Student: Which surface of the target does this 75-residue minibinder cover? The target is a nitrogen-fixing NifU domain protein from Bacillota, possibly just one domain of it.

Target sequence: MAWDRETLIQILIEEARNPRMRGRLDDADVTVTGGNPGCGDVVHIYLKGTGDGHGIAGVKFEGSGCNVSQAAASMLLQKVVDDGLTMDQVLHLRGEDMKQFVGESALATRPRCATLALSTLKEAVRQYRRQLRAEGKWQGPIDPTQESF

Starting binder: SERERFYRYGVEFNDLLDRLEEALAREDPDEGEIRRLRNRLIFIIMQMYDEFDVDYVEDFYESVGRDGFEAFFNR

This is the structural model for those sequences.
Amino acid sequence: MAWDRETLIQILIEEARNPRMRGRLDDADVTVTGGNPGCGDVVHIYLKGTGDGHGIAGVKFEGSGCNVSQAAASMLLQKVVDDGLTMDQVLHLRGEDMKQFVGESALATRPRCATLALSTLKEAVRQYRRQLRAEGKWQGPIDPTQESF
Amino acid sequence: SERERFYRYGVEFNDLLDRLEEALAREDPDEGEIRRLRNRLIFIIMQMYDEFDVDYVEDFYESVGRDGFEAFFNR
């Protein structure tokens, strides 16, 4: 694909202003809200599973707050969709993995902003699996990274 | 200085943009590489808007698109 430079720059600016993963997911199986006390950041994660407790059929986010928290949410959800991450793969992501999206500096100086979307997405996965277990559709662990007393 | 800090952002932006153009032009494009470069550029854009004067940042993007990277810093 051959793009002129002016057009490429405008496409990048438009994504920065209007991220493709931002929005509602009307047929979401769960919606979870995360926030950082004292800073006013809010993230809503909409999650749709594939029904078996492993696959993610859709994700979207909405929210308000600093650009670090919004960029982190957008890029995390893009990776989930584009790389086809499973629910277990999401649960195994660590806060330090967010540097691949927002960089080492933003993670070091604004760690609560940089990790809010990840924490909220993990809780959405946990809630979804609890819902499936209550319906008799999931017999595995809710979160294999938290299997302790 | 603030001027040196902006120049460093500008160098990174221009380098990433060159690399993205090269990645898009390859006969066998690596979609993972393209996604990583696009994401890095998007975040640099957000950081520049957050840390510097909006009009100055937008003038920089316009200059890079029309006249090239060096034209902005030679004024």
């Amino acid at each position: 694909m051959a793009w002129d430079r002016e057009t490429l720059i405008q496409i990048l600016i438009e994504e920065a202003r209007n991220p493709r993963m931002r929005g509602r997911l009307d047929d979401a199986d769960v919606t979870v809200t995360g926030g950082n006390p004292g800073c006013g950041d809010v993230v809503h994660i909409y999650l749709k599973g594939t029904g078996d407790g492993h696959g993610i059929a859709g994700v979207k986010f909405e929210g308000s707050g600093c650009n670090v928290s919004q960029a982190a949410a957008s890029m995390l959800l893009q990776k989930v969709v584009d790389d086809g991450l499973t629910m277990d793969q999401v649960l195994h992501l660590r806060g330090e993995d967010m540097k691949q999206f927002v960089g080492e500096s933003a993670l070091a100086t604004r760690p609560r902003c940089a990790t809010l979307a990840l924490s909220t997405l993990k809780e959405a996965v946990r809630q979804y699996r609890r819902q499936l277990r209550a319906e008799g559709k999931w017999q595995g662990p809710i979160d294999p990274t938290q299997e302790s007393f | 200085s603030e001027r040196e800090r902006f120049y460093r952002y500008g160098v990174e932006f221009n380098d990433l943009l060159d690399r993205l153009e090269e990645a898009l032009a390859r006969e066998d494009p690596d979609e993972g590489e393209i996604r990583r470069l696009r994401n890095r550029l998007i975040f640099i854009i957000m950081q520049m808007y957050d840390e510097f004067d909006v009009d100055y940042v937008e003038d920089f993007y316009e200059s890079v698109g029309r006249d090239g990277f060096e034209a902005f810093f030679n004024r």

Tutor: A mostly helical surface, with nonpolar target residues such as Leu8, Ile9, Leu12, Ile13, Ala16, Ala71 and Met75 alongside polar ones such as Arg5, Glu15 and Asn67. The binder's first helix lies along the target from Arg5 to Leu12, its second reaches from Leu12 across to Met75 and beyond, and its third touches Ile9 and Ile13. All the structures and binding outcomes here are computed rather than measured.

Student: Taking the start as the running best, does F43N/Y61F gain or lose affinity?

Tutor: It is predicted to lose affinity. In the binder's second helix, Phe43 rests against target Ala71, Val102 and Ala106, whereas Asn43 touches target Met75 and hydrogen-bonds to the Phe101 backbone. In the third helix, Phe61 keeps tyrosine's contact with target Ile13 and adds Ile9. Losing nonpolar coverage at 43 may be the cost, but neither substitution is isolated.

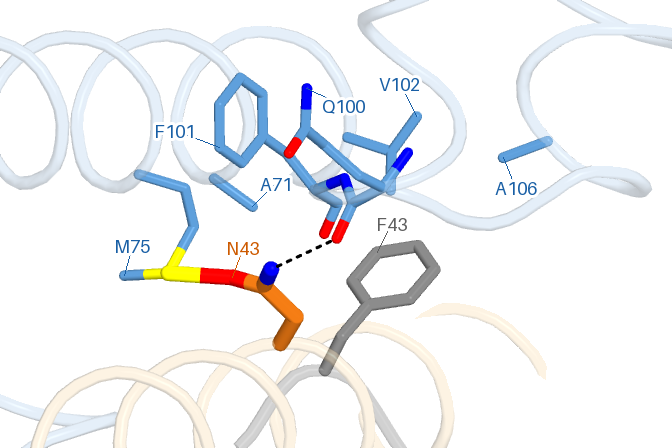
F43N near target Ala71, Met75, Phe101 and Val102, with the old side chain gray, the new one orange and target residues blue. The close-ups each come from a single predicted structure, whose polar contacts are dashed; the description keeps to bonds found in a majority of the models.

Student: Is E21L/I42D deleterious to binding?

Tutor: Yes, the prediction is unfavorable. In the binder's first helix, Leu21 trades a salt bridge with target Arg5 for contact with Trp3 and Leu8. In the second, Ile42 lies against target Glu15, Ala16 and Met75, while Asp42 retains only Met75. A carboxylate probably suits that largely nonpolar spot poorly, though either substitution could be responsible.

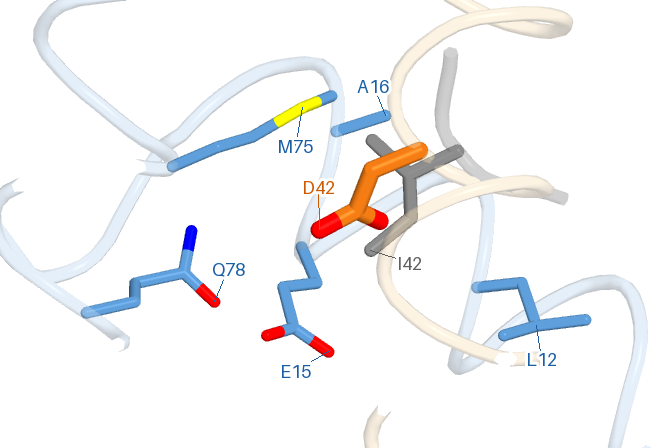
I42D with target Leu12, Glu15, Ala16 and Met75.

Student: What would you expect I42P to do to binding strength?

Tutor: Probably weaken it. Binder Pro42 keeps target Glu15 and Ala16 and picks up Leu12, but no longer reaches Met75. Proline also lacks the backbone NH that a helix uses for hydrogen bonding, so it may unsettle the second helix.

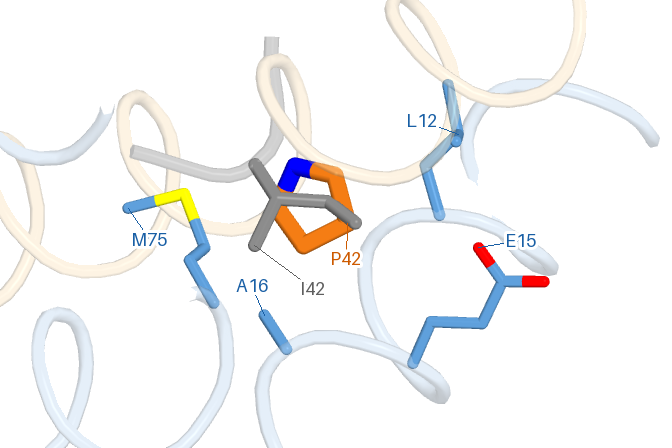
I42P with target Leu12, Glu15, Ala16 and Met75.

Student: Would N39V bind any differently from the running best?

Tutor: Yes, more weakly in the model. Both asparagine and valine at this site in the binder's second helix touch target Met75, so that contact doesn't explain it. Elsewhere, binder Arg38 gains a salt bridge to target Glu15, while binder Met46 loses touch with target Asn67.

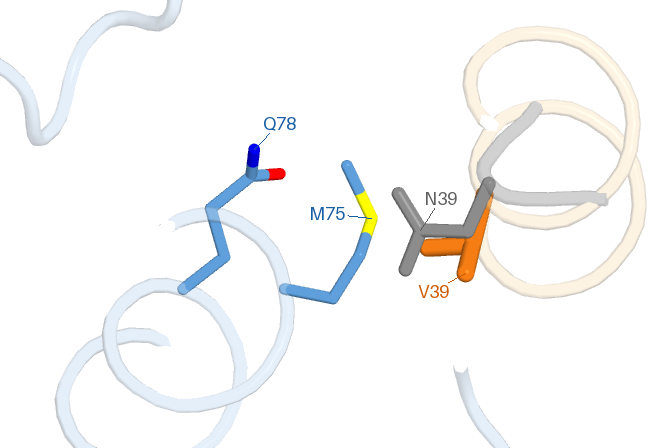
N39V beside target Met75 and Gln78.

Student: Should I expect D28G/M46F to leave binding intact, or change it?

Tutor: Expect a change for the worse. Binder position 28 is in a loop and makes no lasting target contact with either residue. Met46, in the second helix, fits against target Ala16, Asn67 and Ala71, while Phe46 keeps just the alanines. A rigid ring may fit less well than a flexible chain, although glycine could also loosen the loop.

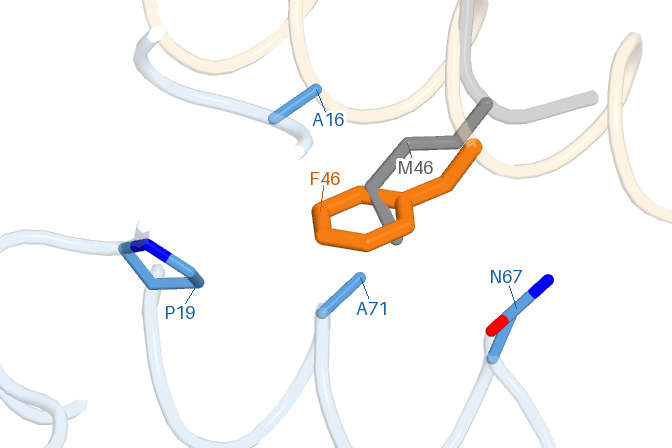
M46F with target Ala16, Pro19, Asn67 and Ala71.

Student: True or false: M46F/R66N and the running best bind about equally?

Tutor: False; this design is predicted to bind worse, so the start remains the running best. Binder Phe46 again loses target Asn67, while position 66, in the third helix, only grazes target Glu6 before and after. The shared phenylalanine is the likelier cause, though it is not tried alone.

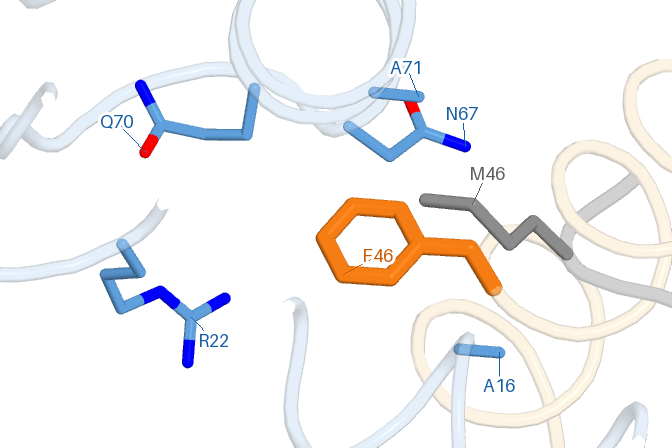
M46F with target Ala16, Asn67, Gln70 and Ala71.

Student: Does F43L/D50E gain or lose affinity?

Tutor: It gains predicted affinity and becomes the running best. Binder Leu43 keeps target Val102 but gives up Ala71 and Ala106. Further along the second helix, Glu50 hydrogen-bonds to target Asn67, where Asp50 forms a salt bridge with target Arg110. Leucine preserves nonpolar character, and glutamate's extra methylene may help it reach its new partner, but the credit cannot be divided.

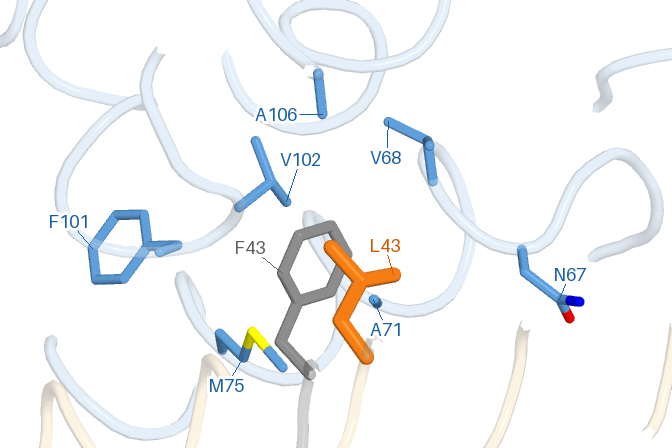
F43L with target Asn67, Ala71, Val102 and Ala106.

Student: With F43L/D50E carried forward, is M46H deleterious?

Tutor: Yes, severely so in the prediction. Binder His46 keeps methionine's contacts with target Ala16 and Asn67 and even adds a hydrogen bond to the Ala16 backbone, but loses Ala71. That bond probably cannot repay the cost of putting a polar ring between small nonpolar side chains.

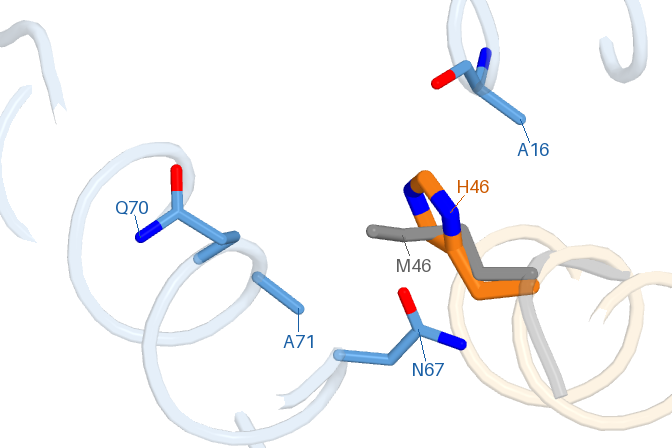
M46H among target Ala16, Asn67, Gln70 and Ala71.

Student: What would you expect M46F/R66N to do on this newer background?

Tutor: Probably weaken binding greatly. This time binder Phe46 retains target Ala16, Asn67 and Ala71, and binder position 66 still only brushes target Glu6. The contacts don't explain the drop, so losing Asn67 cannot be the whole trouble with this pair. A poorly fitting ring remains plausible.

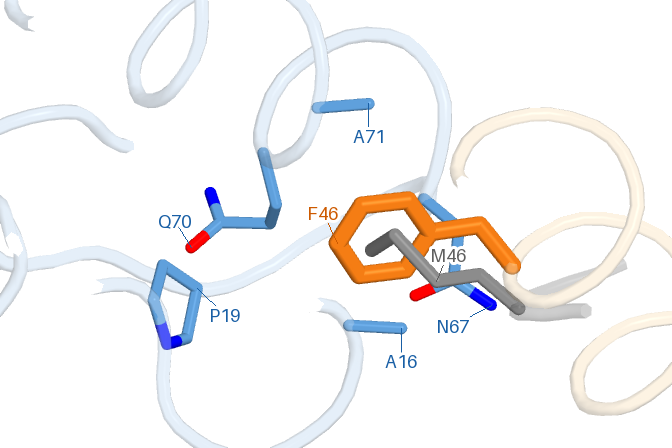
M46F among target Ala16, Pro19, Asn67 and Ala71.

Student: Would L24I bind any differently?

Tutor: No, essentially no differently in the model, and leucine stays. In the binder's first helix, Leu24 touches target Trp3 and Leu8, while Ile24 touches only Leu8. Either branched nonpolar side chain seems adequate, and the Trp3 contact appears to count for little.

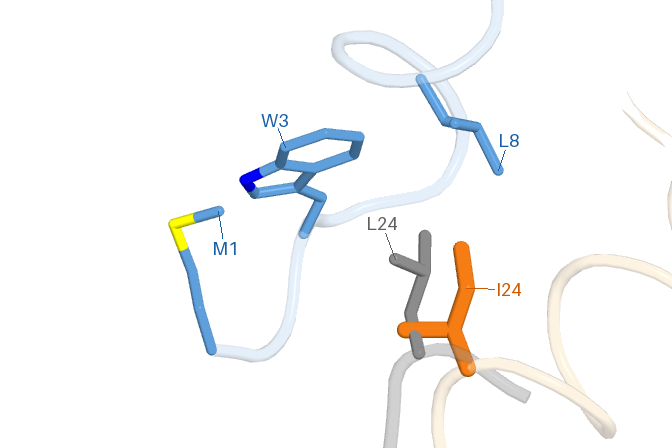
L24I near target Met1, Trp3 and Leu8.

Student: Should E12R leave binding intact, or change it?

Tutor: The prediction is a change for the better, so E12R joins the running best. Neither glutamate nor arginine at this site in the binder's first helix holds a target contact. Elsewhere, binder Leu43 now touches target Asn67. Reversing the charge might alter overall electrostatics or how the helices settle, but no direct contact explains the gain.

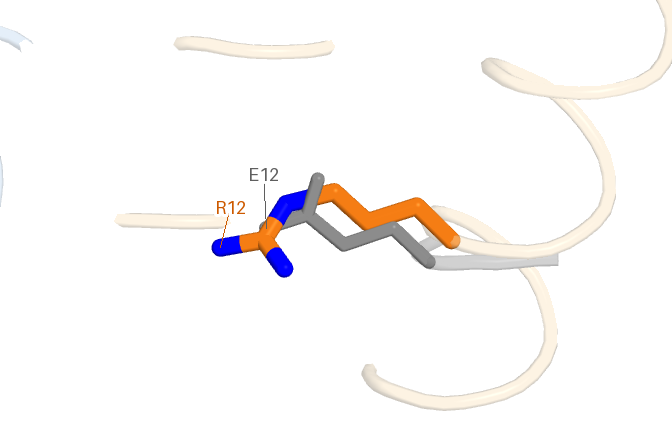
E12R, with no target residue close enough to be drawn.

Student: My claim is that I44V and the running best bind about equally. True or false?

Tutor: True, as modelled, and isoleucine stays. Binder position 44 is in the second helix but does not engage the target with either side chain, which may be why removing a carbon matters little. Binder Ile42 picks up target Leu12 without evident benefit.

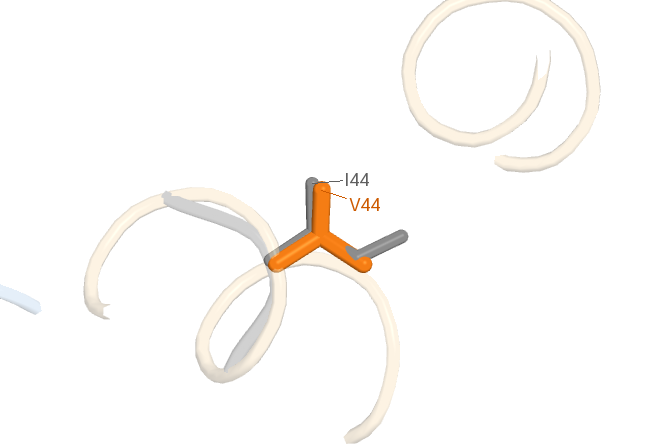
I44V, with no target residue near enough to show.

Student: Does V54E gain or lose affinity?

Tutor: Neither; predicted affinity is conserved, and the substitution is not kept. In the binder's third helix, Val54 has no regular target partner, whereas Glu54 forms a salt bridge with target Arg17. Binder Arg38 also swaps target Leu12 for Glu15, and binder Arg40 loses target Gly103. These shifts may cancel, or the new bridge may merely replace favorable interactions with water.

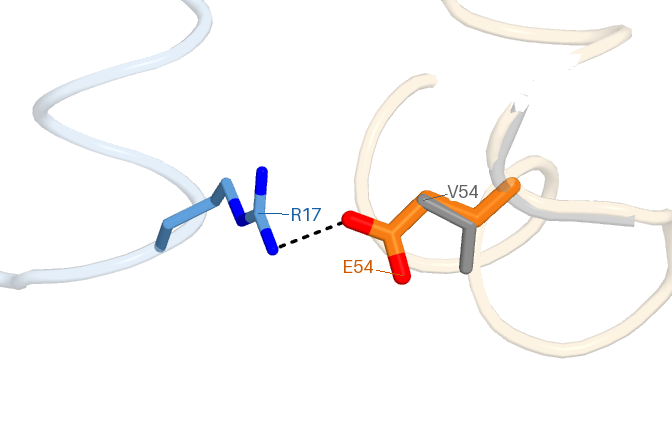
V54E beside target Arg17.

Student: Is N39Y/I45L deleterious to binding?

Tutor: Yes, the computed loss is large. Yet both positions in the binder's second helix keep their target partners: Met75 and Phe101 for 39, and Leu12, Ile13 and Ala16 for 45. Elsewhere, binder Arg66 loses a salt bridge with target Glu6, and binder Met46 gains target Gln70. Tyrosine's bulk or leucine's different branching might disturb the fit, but the contacts don't settle which.

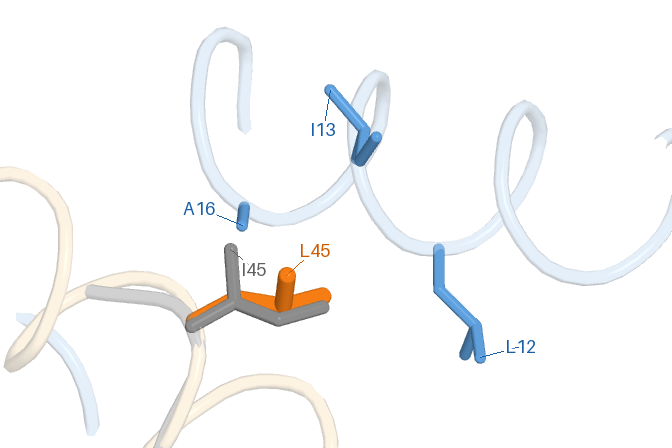
I45L against target Leu12, Ile13 and Ala16.

Student: What, if anything, would you expect Q47D to do?

Tutor: Probably strengthen binding, and it is carried forward. In the binder's second helix, Gln47 only skims target Asn67, whereas Asp47 hydrogen-bonds to it. The shorter side chain may place its carboxylate well as an acceptor, joining binder Glu50 at the same target residue.

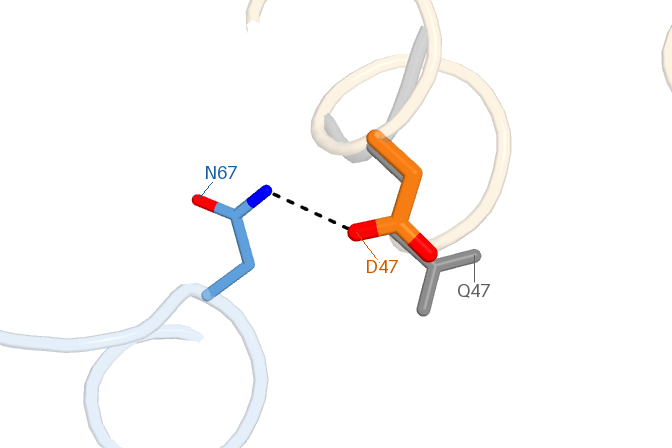
Q47D beside target Asn67.

Student: Would R38K bind any differently from that running best?

Tutor: No real difference is predicted, so arginine stays. Binder Arg38, in the second helix, forms a salt bridge with target Glu15 and a hydrogen bond with Gln78. Lys38 instead leans on target Leu12. Both offer a positive charge on a long carbon chain, and those particular polar contacts seem replaceable.

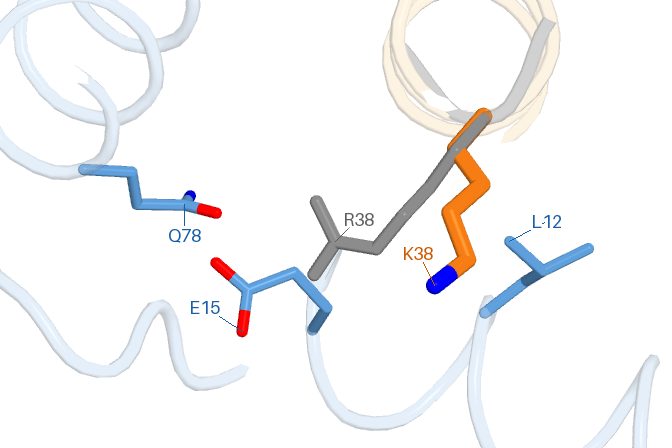
R38K with target Leu12, Glu15 and Gln78.

Student: Should I expect E21Q to leave binding intact, or change it?

Tutor: Expect it to stay intact, leaving the running best unchanged. Binder Glu21 lies against target Arg5 and forms a salt bridge with it. Gln21 stays against Arg5, hydrogen-bonding to it and to the target's Trp3 backbone. A neutral polar group can apparently stand in for the charge.

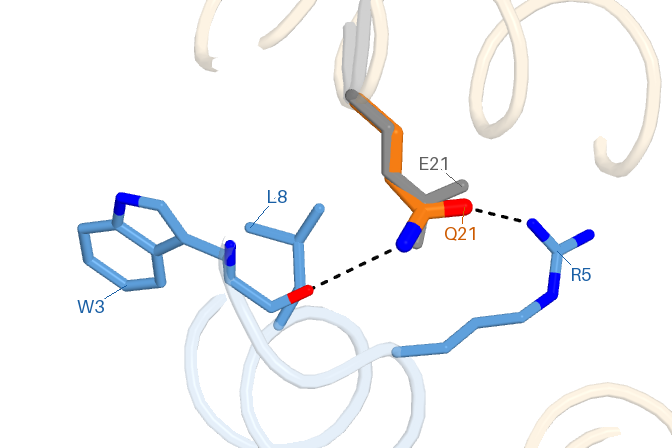
E21Q with target Trp3, Arg5 and Leu8.

Student: Which design is best overall?

Tutor: The one carrying E12R/F43L/Q47D/D50E. It is predicted to bind far better than the start, and its interface is modelled with confidence.

Final sequence: SERERFYRYGVRFNDLLDRLEEALAREDPDEGEIRRLRNRLILIIMDMYEEFDVDYVEDFYESVGRDGFEAFFNR

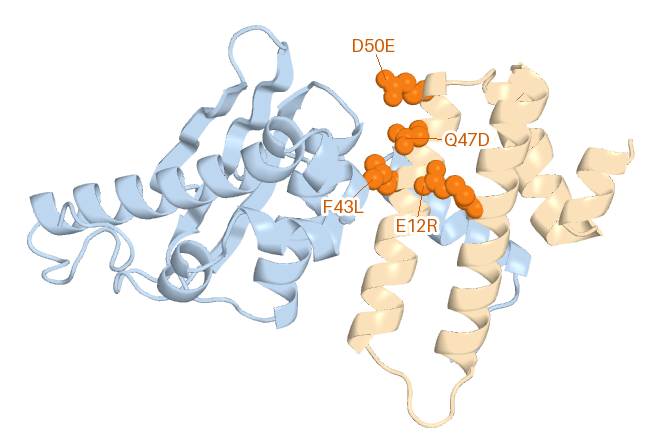
The final complex, with the target pale blue, the binder pale orange and side chains that differ from the start as orange spheres.

Student: So what does this target want from a binder?

Tutor: The predictions favor a nonpolar center on the binder's second helix: Ile42 against target Glu15, Ala16 and Met75, Ile45 against target Leu12, Ile13 and Ala16, and flexible Met46 against target Ala16, Asn67 and Ala71. Binder Phe13, Leu17, Leu20, Leu24, Tyr61 and Val64 extend that coverage over target Leu8, Ile9 and Ile13, though most are never varied.

Beside this center, they favor hydrogen-bond acceptors facing target Asn67, namely binder Asp47 and Glu50, the latter supported only together with Leu43. They also prefer arginine to glutamate at binder position 12, for no clear structural reason. Binder positions 21, 24, 38 and 44 tolerate similar side chains, and an added salt bridge from 54 brings no predicted gain.

In the binder, they argue against proline at 42, valine at 39 and histidine at 46. On the evidence of pairs only, they also disfavor phenylalanine at 46, aspartate at 42, asparagine at 43 and N39Y/I45L. Around the center, the predictions seem to favor a close match of shape, since a design can keep the same neighbors and still fare much worse.